# Nanobody substitutions against glycerol-3-phosphate cytidylyltransferase

This site on glycerol-3-phosphate cytidylyltransferase posed a problem of mixed chemistry: greasy side chains lay among acidic ones, so a binder had to cover the former without stranding the latter away from water or a polar partner. All structures and binding effects here were computed, not measured, and may be mistaken.

Target sequence: MKIGVYPMVADILHTVHVIAIEEAKKQCDYLIVALHCCPNYKNPVQTIYERYMQLRAIKYVDEVIPYENINDVENMLRSLCFDIYFLGEDYKDKDWECRDVVVGLGKEIVYLSRQHIYSSTNLKKRIVSHQVGE

Starting nanobody: EVQLVESGGGLVQPGGSLRLSCAASGGTISNSRMGWFRQAPGKEREFVAAIIVIGDKTAYADSVKGRFTISADNSKNTAYLQMNSLKPEDTAVYYCAKLRFLGKFDWGQGTLVTVSS

The predicted pose of the binder on its target:
Amino acid sequence: MKIGVYPMVADILHTVHVIAIEEAKKQCDYLIVALHCCPNYKNPVQTIYERYMQLRAIKYVDEVIPYENINDVENMLRSLCFDIYFLGEDYKDKDWECRDVVVGLGKEIVYLSRQHIYSSTNLKKRIVSHQVGE
Amino acid sequence: EVQLVESGGGLVQPGGSLRLSCAASGGTISNSRMGWFRQAPGKEREFVAAIIVIGDKTAYADSVKGRFTISADNSKNTAYLQMNSLKPEDTAVYYCAKLRFLGKFDWGQGTLVTVSS
């Protein structure tokens, strides 16, 4: 059984997230979404409960595991017995936080291509512009 | 919350073997992810081994791969760590762990393993 892990914040879940998640599921037998509860670098609009419930409703997601901080996620990753780690392609040339742990475990890393230009930030801007324009 | 109690630690000579046990109470280890960590004096706690209790999927730290074997027995609600070809570098307090919600672990109290002549 090939276990995949895909970390995300999943604020305002929409089409681009679902497409990426489907692409990840095609490459593993069991897909875990590691849900970042309280990212230091973001201020999610949705609560952790809202984000969790949205993710668990996606048919390609086999399990959602929330985590609060870096120490928790690093220990969690070591204990999940996973095979493949997914990231958005935008992280390919960046020093993403759990990189040392994942590389040290010798696991496959797959960067998922972005099929769409939409992001949670862009979607929020579109909503505001729509309200003002009307 | 699950309570975890380790046993089987002790003094052993280099090249020897020990089997650690982790008995769980207050909940089942079925459908759980169980692990062993260790901490030598003055060092950070480090990962040793993990198992998904249902299924045969395991993971090991490079330093113990081929020498240590993690296992679980659902009927006894117990996880095990078989440690073979022990080295002085394996001297540490060994902790059993069960992954729970929010990426947190339930931890045992630890059992001391000393590998010395």

Numbering ran sequentially along each chain, not by an antibody scheme. At the start, binder R33, K57 and K104 formed salt bridges to target acids, while the binder's CDR3 and framework F37 and F47 lay against the target helix around M76. Each mutant was compared with its parent, the best design up to that point.

Mutant 1. The A50D/F101W variant was predicted to lose much of its affinity. Binder A50 in CDR2 had rested on target S79, and F101 in CDR3 on target P66. No reliable pose emerged. A buried charge or an oversized ring could have been responsible.

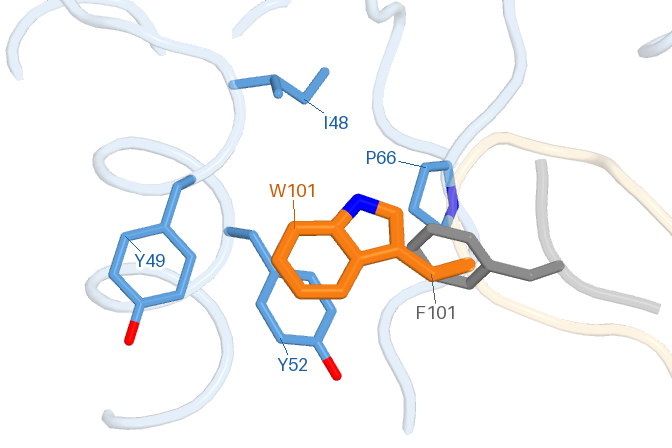
F101W near target Y52 and P66, with the old side chain gray, the new one orange and target residues blue. The close-ups each come from a single predicted structure, whose polar contacts are dashed; a bond that most other predictions lack is treated as absent in the text.

Mutant 2. For F101A/F105S, the modelled interface bound far worse. Both CDR3 rings were removed, one from target P66 and the other from target N75, M76 and S79. The pose became uncertain, plausibly because so much nonpolar surface had gone.

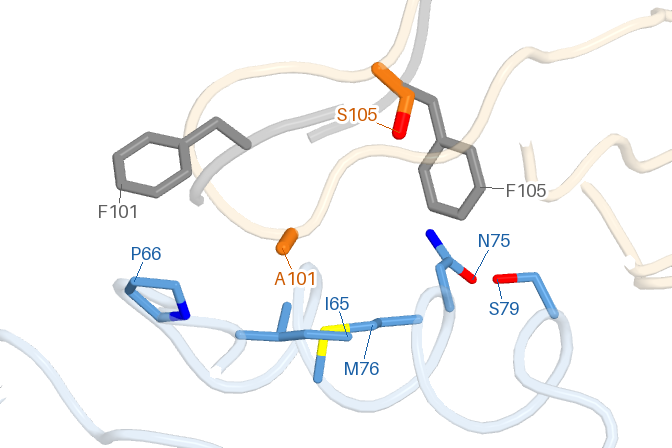
F101A/F105S laid onto the parent's pose, near target P66, N75, M76 and S79.

Mutant 3. With K57T/F101T introduced, predicted affinity fell sharply. Binder K57 in CDR2 had paired with target D83, hydrogen-bonded to the M1 backbone and lain against I3 and C81. Threonine lacks that reach and charge, but F101 also changed, and without a trustworthy pose the effects were inseparable.

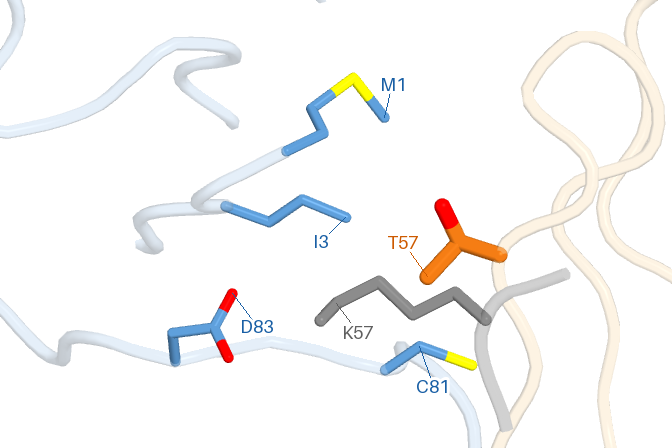
K57T near target M1, I3, C81 and D83.

Mutant 4. The R33Y/I52T variant gained predicted affinity and became the parent. In CDR1, Y33 replaced the salt bridge to target E63 with a hydrogen bond and packed against E63 and L80, a plausible fit for a ring with a polar tip. In CDR2, T52 kept the contact with target C81. Binder I54 also settled onto target M1 and Y30, while F101 left P66. Neither substitution was tested alone.

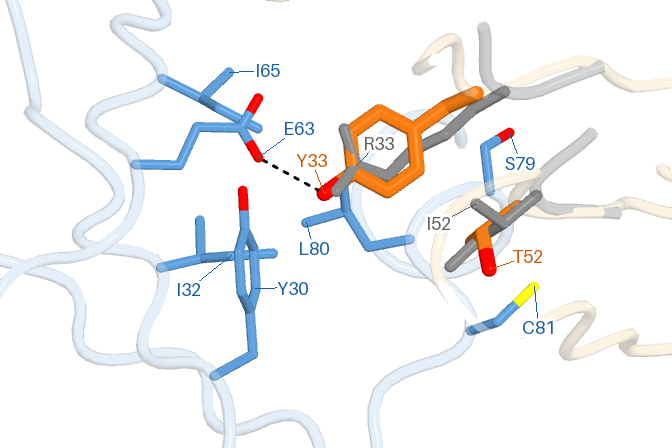
R33Y/I52T near target E63, L80 and C81.

Mutant 5. For I54L, the interface was predicted to bind worse. Isoleucine at this CDR2 position had touched target M1 and Y30, whereas leucine held no lasting contact, although binder F101 returned to target P66. Side-chain shape apparently mattered, since the two are similarly greasy.

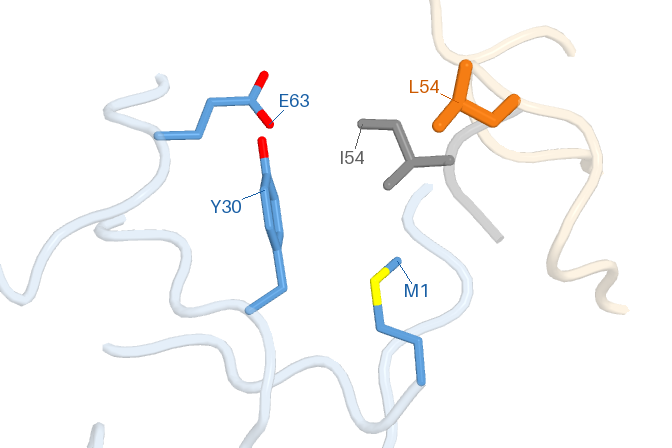
I54L near target M1 and Y30.

Mutant 6. With I29L/K57R introduced, computed affinity fell. Binder position 29 in CDR1 stayed off the target. R57 kept the links to target D83 and M1 and added a hydrogen bond to the C81 backbone, but lost the packing on I3. Preserving the charge was not enough in this pair.

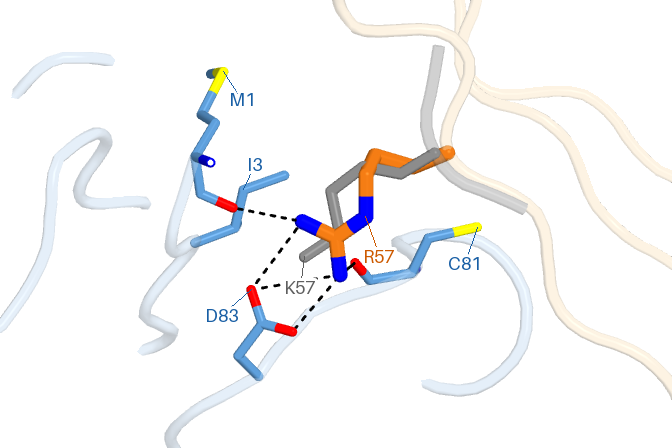
K57R near target M1, I3, C81 and D83.

Mutant 7. The A50D/K104R variant suffered a large predicted loss and had no dependable pose. Binder K104 in CDR3 had bridged target E68 and D72, which arginine could in principle also do. Suspicion fell on A50D, shared with mutant 1, for placing a charge against target S79, though it was never isolated.

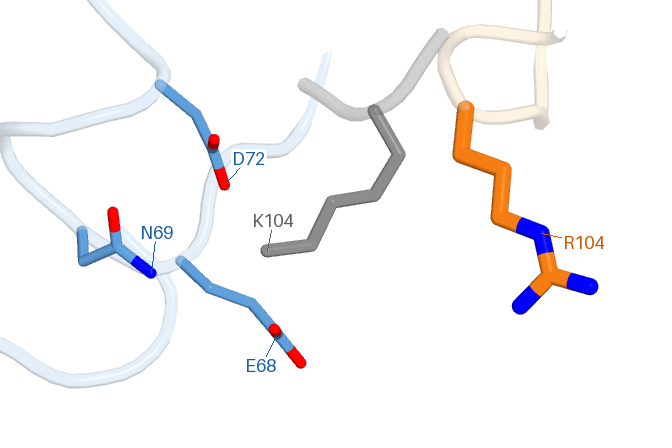
K104R laid onto the parent's pose, near target E68 and D72.

Mutant 8. For Y33F/I51L, modelled binding was far worse, and the pose was unresolved. Binder position 33 lost the hydroxyl that had bonded to target E63, while I51 in CDR2 had only grazed target C81. The hydroxyl seemed the likelier cause.

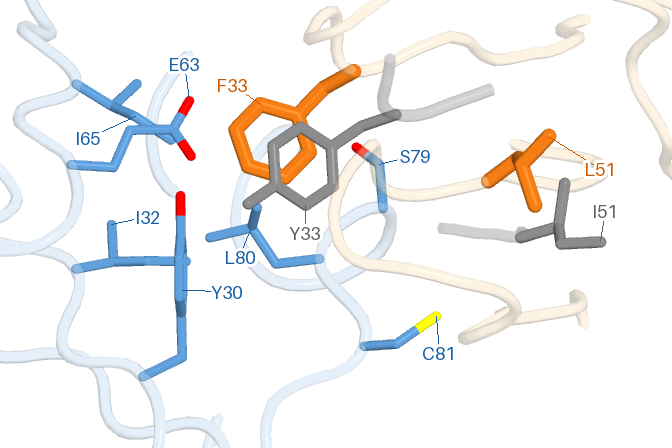
Y33F/I51L near target E63, L80 and C81.

Mutant 9. With Y33N/K104S introduced, predicted affinity dropped. The short N33 only brushed target E63, I65, S79 and L80, and S104 gave up the salt bridges to target E68 and D72. New packing of binder F101 on target Y52 and P66 did not make up the difference.

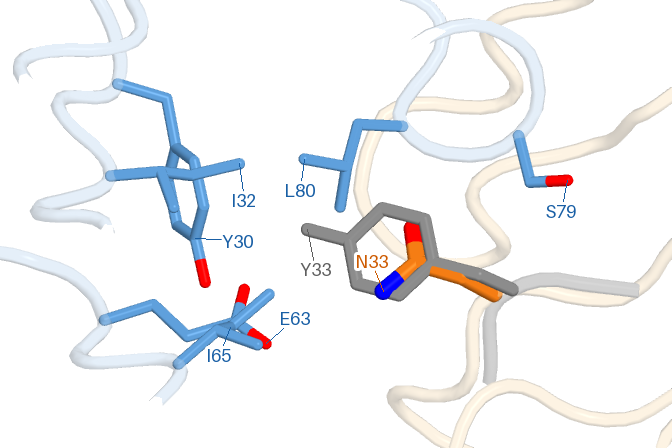
Y33N near target E63, I65, S79 and L80.

Mutant 10. The L99T variant was predicted to lose affinity heavily. Binder L99 in CDR3 had packed on target M76, and with threonine no credible pose was found. The shorter, more polar side chain probably covered the methionine poorly.

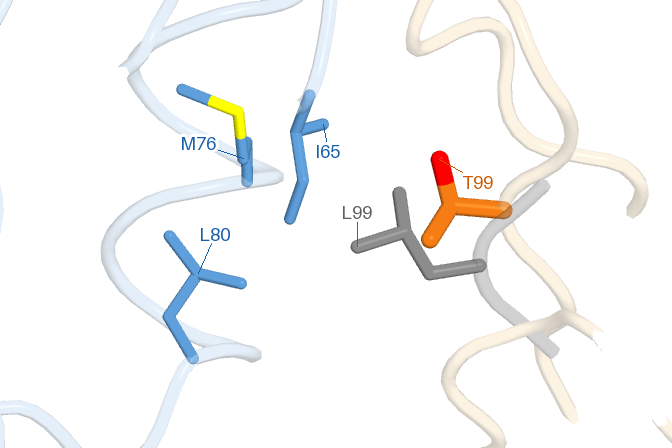
L99T near target I65, M76 and L80.

Mutant 11. For Y33F alone, the computed interface bound far worse. The ring still packed on target I32, E63, I65 and L80, but the hydrogen bond to E63 was gone, and binder K104 lost target D72. A purely nonpolar ring may have covered the acid without satisfying it, which would also fit the milder loss in the mutant carrying polar N33.

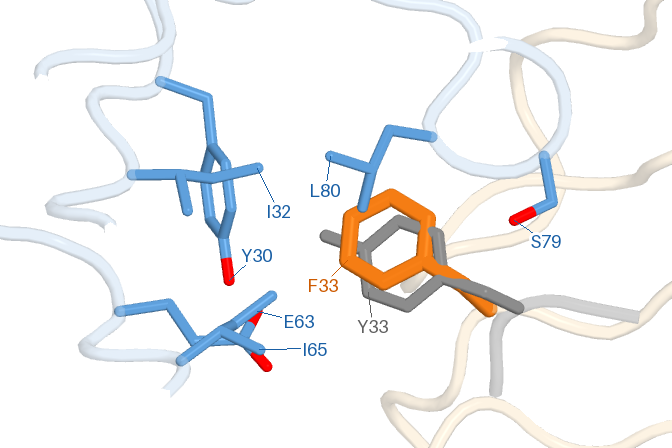
Y33F near target I32, E63, I65 and L80.

Mutant 12. With G55F introduced, predicted affinity rose, and this mutant became the parent. The CDR2 glycine had made no steady contact, whereas phenylalanine lay against target M1, I3 and Y30. Binder I54 lost its hold on M1 and Y30, so the ring appeared to take over that nonpolar patch and cover it more fully.

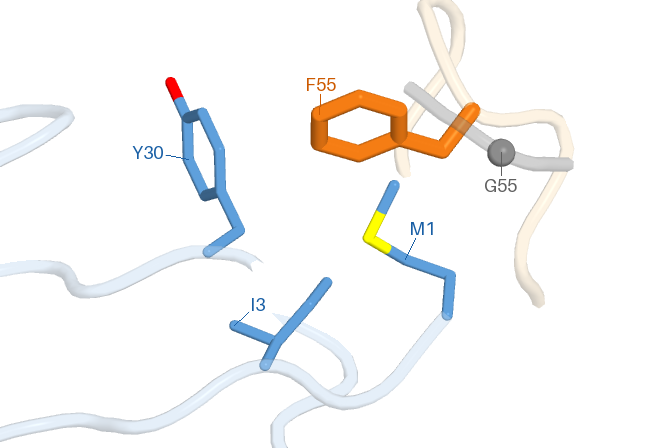
G55F near target M1, I3 and Y30.

Mutant 13. The K57W/L99K variant lost a great deal of predicted affinity and could not be placed reliably. It removed the binder's positive partner for target D83 and put a charge where leucine had met target M76. Either could have been costly.

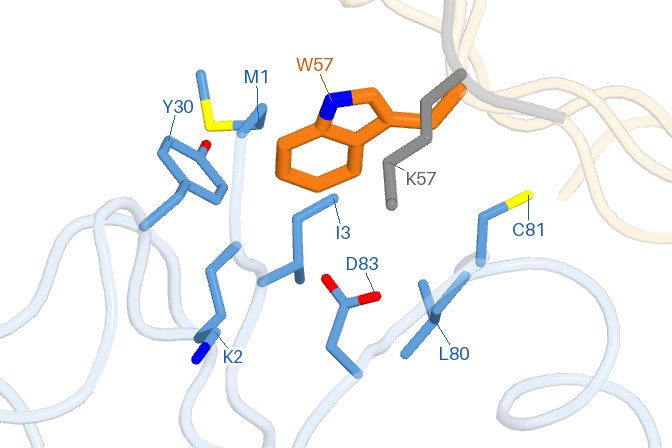
K57W laid onto the parent's pose, near target M1, I3, C81 and D83.

Mutant 14. For I54R/R100G, the interface was predicted to bind better, and both substitutions were carried forward. Binder position 54, idle in the parent, now hydrogen-bonded to target Y30, while position 100 in CDR3 remained out of contact. Binder Y33 gained target I32, though F55 lost I3 and K104 lost its packing on D72. The new bond may have helped, but so may a change in CDR3 flexibility.

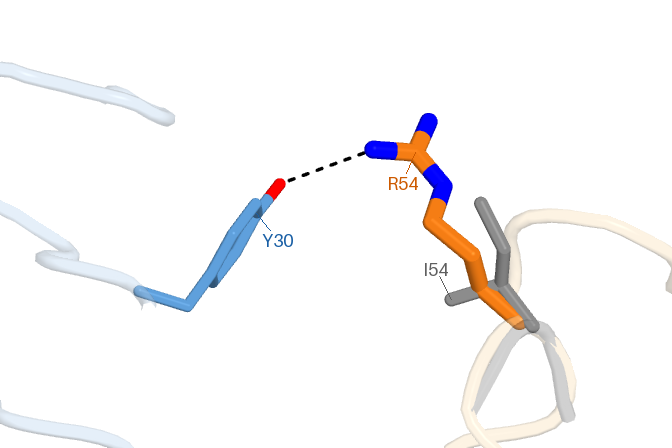
I54R near target Y30.

Mutant 15. With L99Y/G103V introduced, modelled affinity fell steeply. Y99 kept the packing on target I65 and M76 and bonded to the P66 backbone, but V103 lost glycine's backbone hydrogen bond to P66. Binder L102 also stopped packing on target E68, and T52 traded C81 for a bond to the L80 backbone. Added bulk may have pried CDR3 from the target strand.

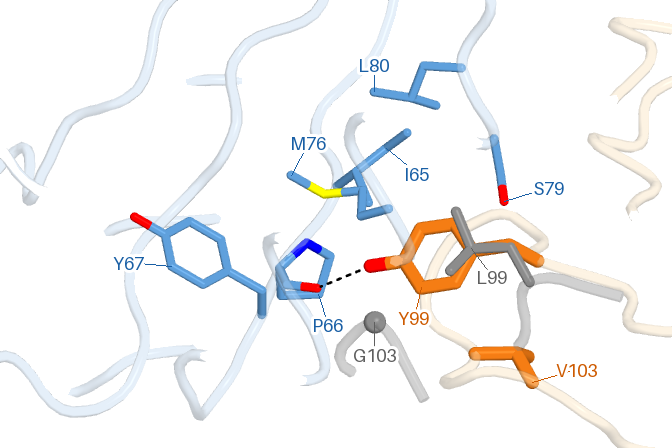
L99Y/G103V near target I65, P66 and M76.

Mutant 16. The F55Q/F105L variant was predicted to lose much affinity. Q55 kept target Y30 and bonded to D62 but let go of M1, while L105 kept S79 and lost N75 and M76. Binder Y33 and K57 also slipped off target I32 and C81, respectively. The new polar bond apparently could not replace the packing of the rings.

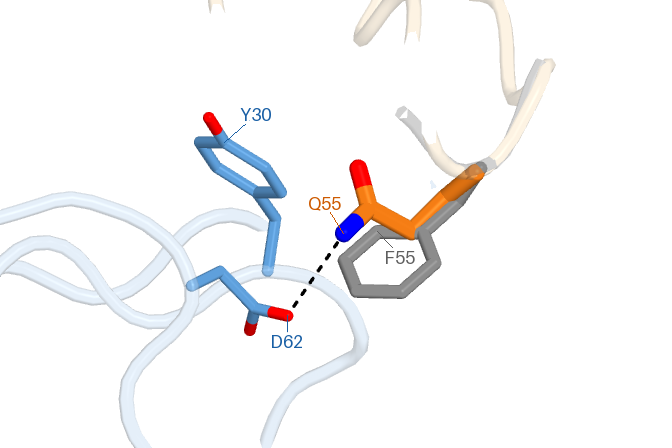
F55Q near target Y30 and D62, with the parent laid onto the new pose.

Mutant 17. For R54Y, computed binding was worse. Tyrosine made no stable contact where arginine had bonded to target Y30, and binder Y33 lost target I32. This supported a role for the long, flexible donor at position 54.

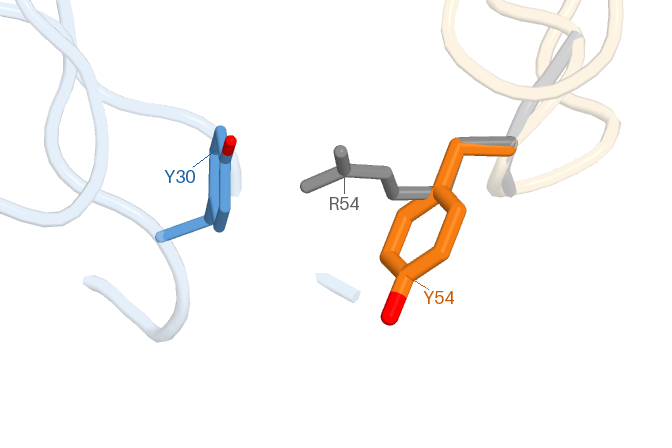
R54Y near target Y30.

Mutant 18. With I51F/L102Y introduced, predicted affinity declined. Binder position 51 stayed marginal. In CDR3, Y102 kept target P66 and E68 and reached C37, but lost the backbone hydrogen bond to E68. Binder F55 regained target I3, while Y33 lost I32 and A59 lost C81. These mixed changes gave no clear cause.

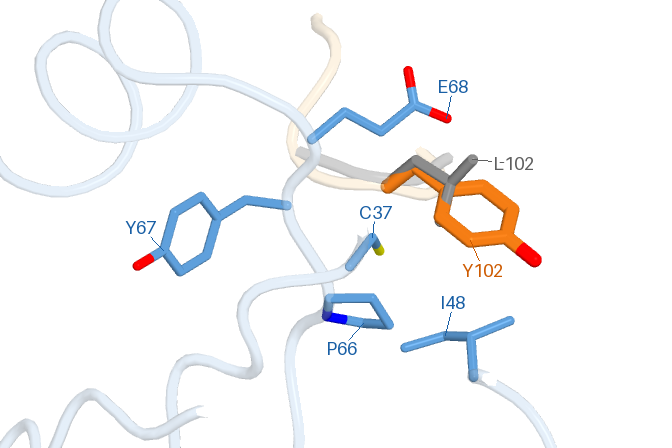
L102Y near target C37, P66 and E68.

The best design was mutant 14, carrying R33Y/I52T/I54R/G55F/R100G. It had a confidently modelled interface and was predicted to bind far better than the starting nanobody.

Final sequence: EVQLVESGGGLVQPGGSLRLSCAASGGTISNSYMGWFRQAPGKEREFVAAITVRFDKTAYADSVKGRFTISADNSKNTAYLQMNSLKPEDTAVYYCAKLGFLGKFDWGQGTLVTVSS

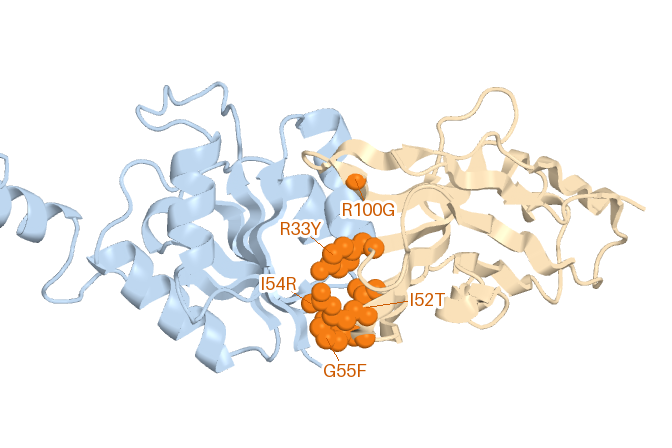
The final complex, with the target pale blue, the binder pale orange and side chains differing from the start as orange spheres.

Overall, the predictions favored nonpolar cover with polar partners placed at the target's acids. Single substitutions gave the clearest evidence: tyrosine at binder 33, with its hydroxyl on target E63; phenylalanine at 55, over target M1 and Y30; leucine at 99, against target I65 and M76; and, beside F55, arginine rather than tyrosine at 54, bonding to target Y30.

Paired substitutions suggested, less firmly, keeping binder K57 for target D83, K104 for E68, F105 against the helix, a small uncharged residue at 50, and L102 and G103 for backbone pairing with target E68 and P66. The predictions argued against covering E63 with a purely nonpolar ring, putting charge against target M76 or S79, shrinking the hydrophobic anchors, and crowding CDR3 where it met the target backbone.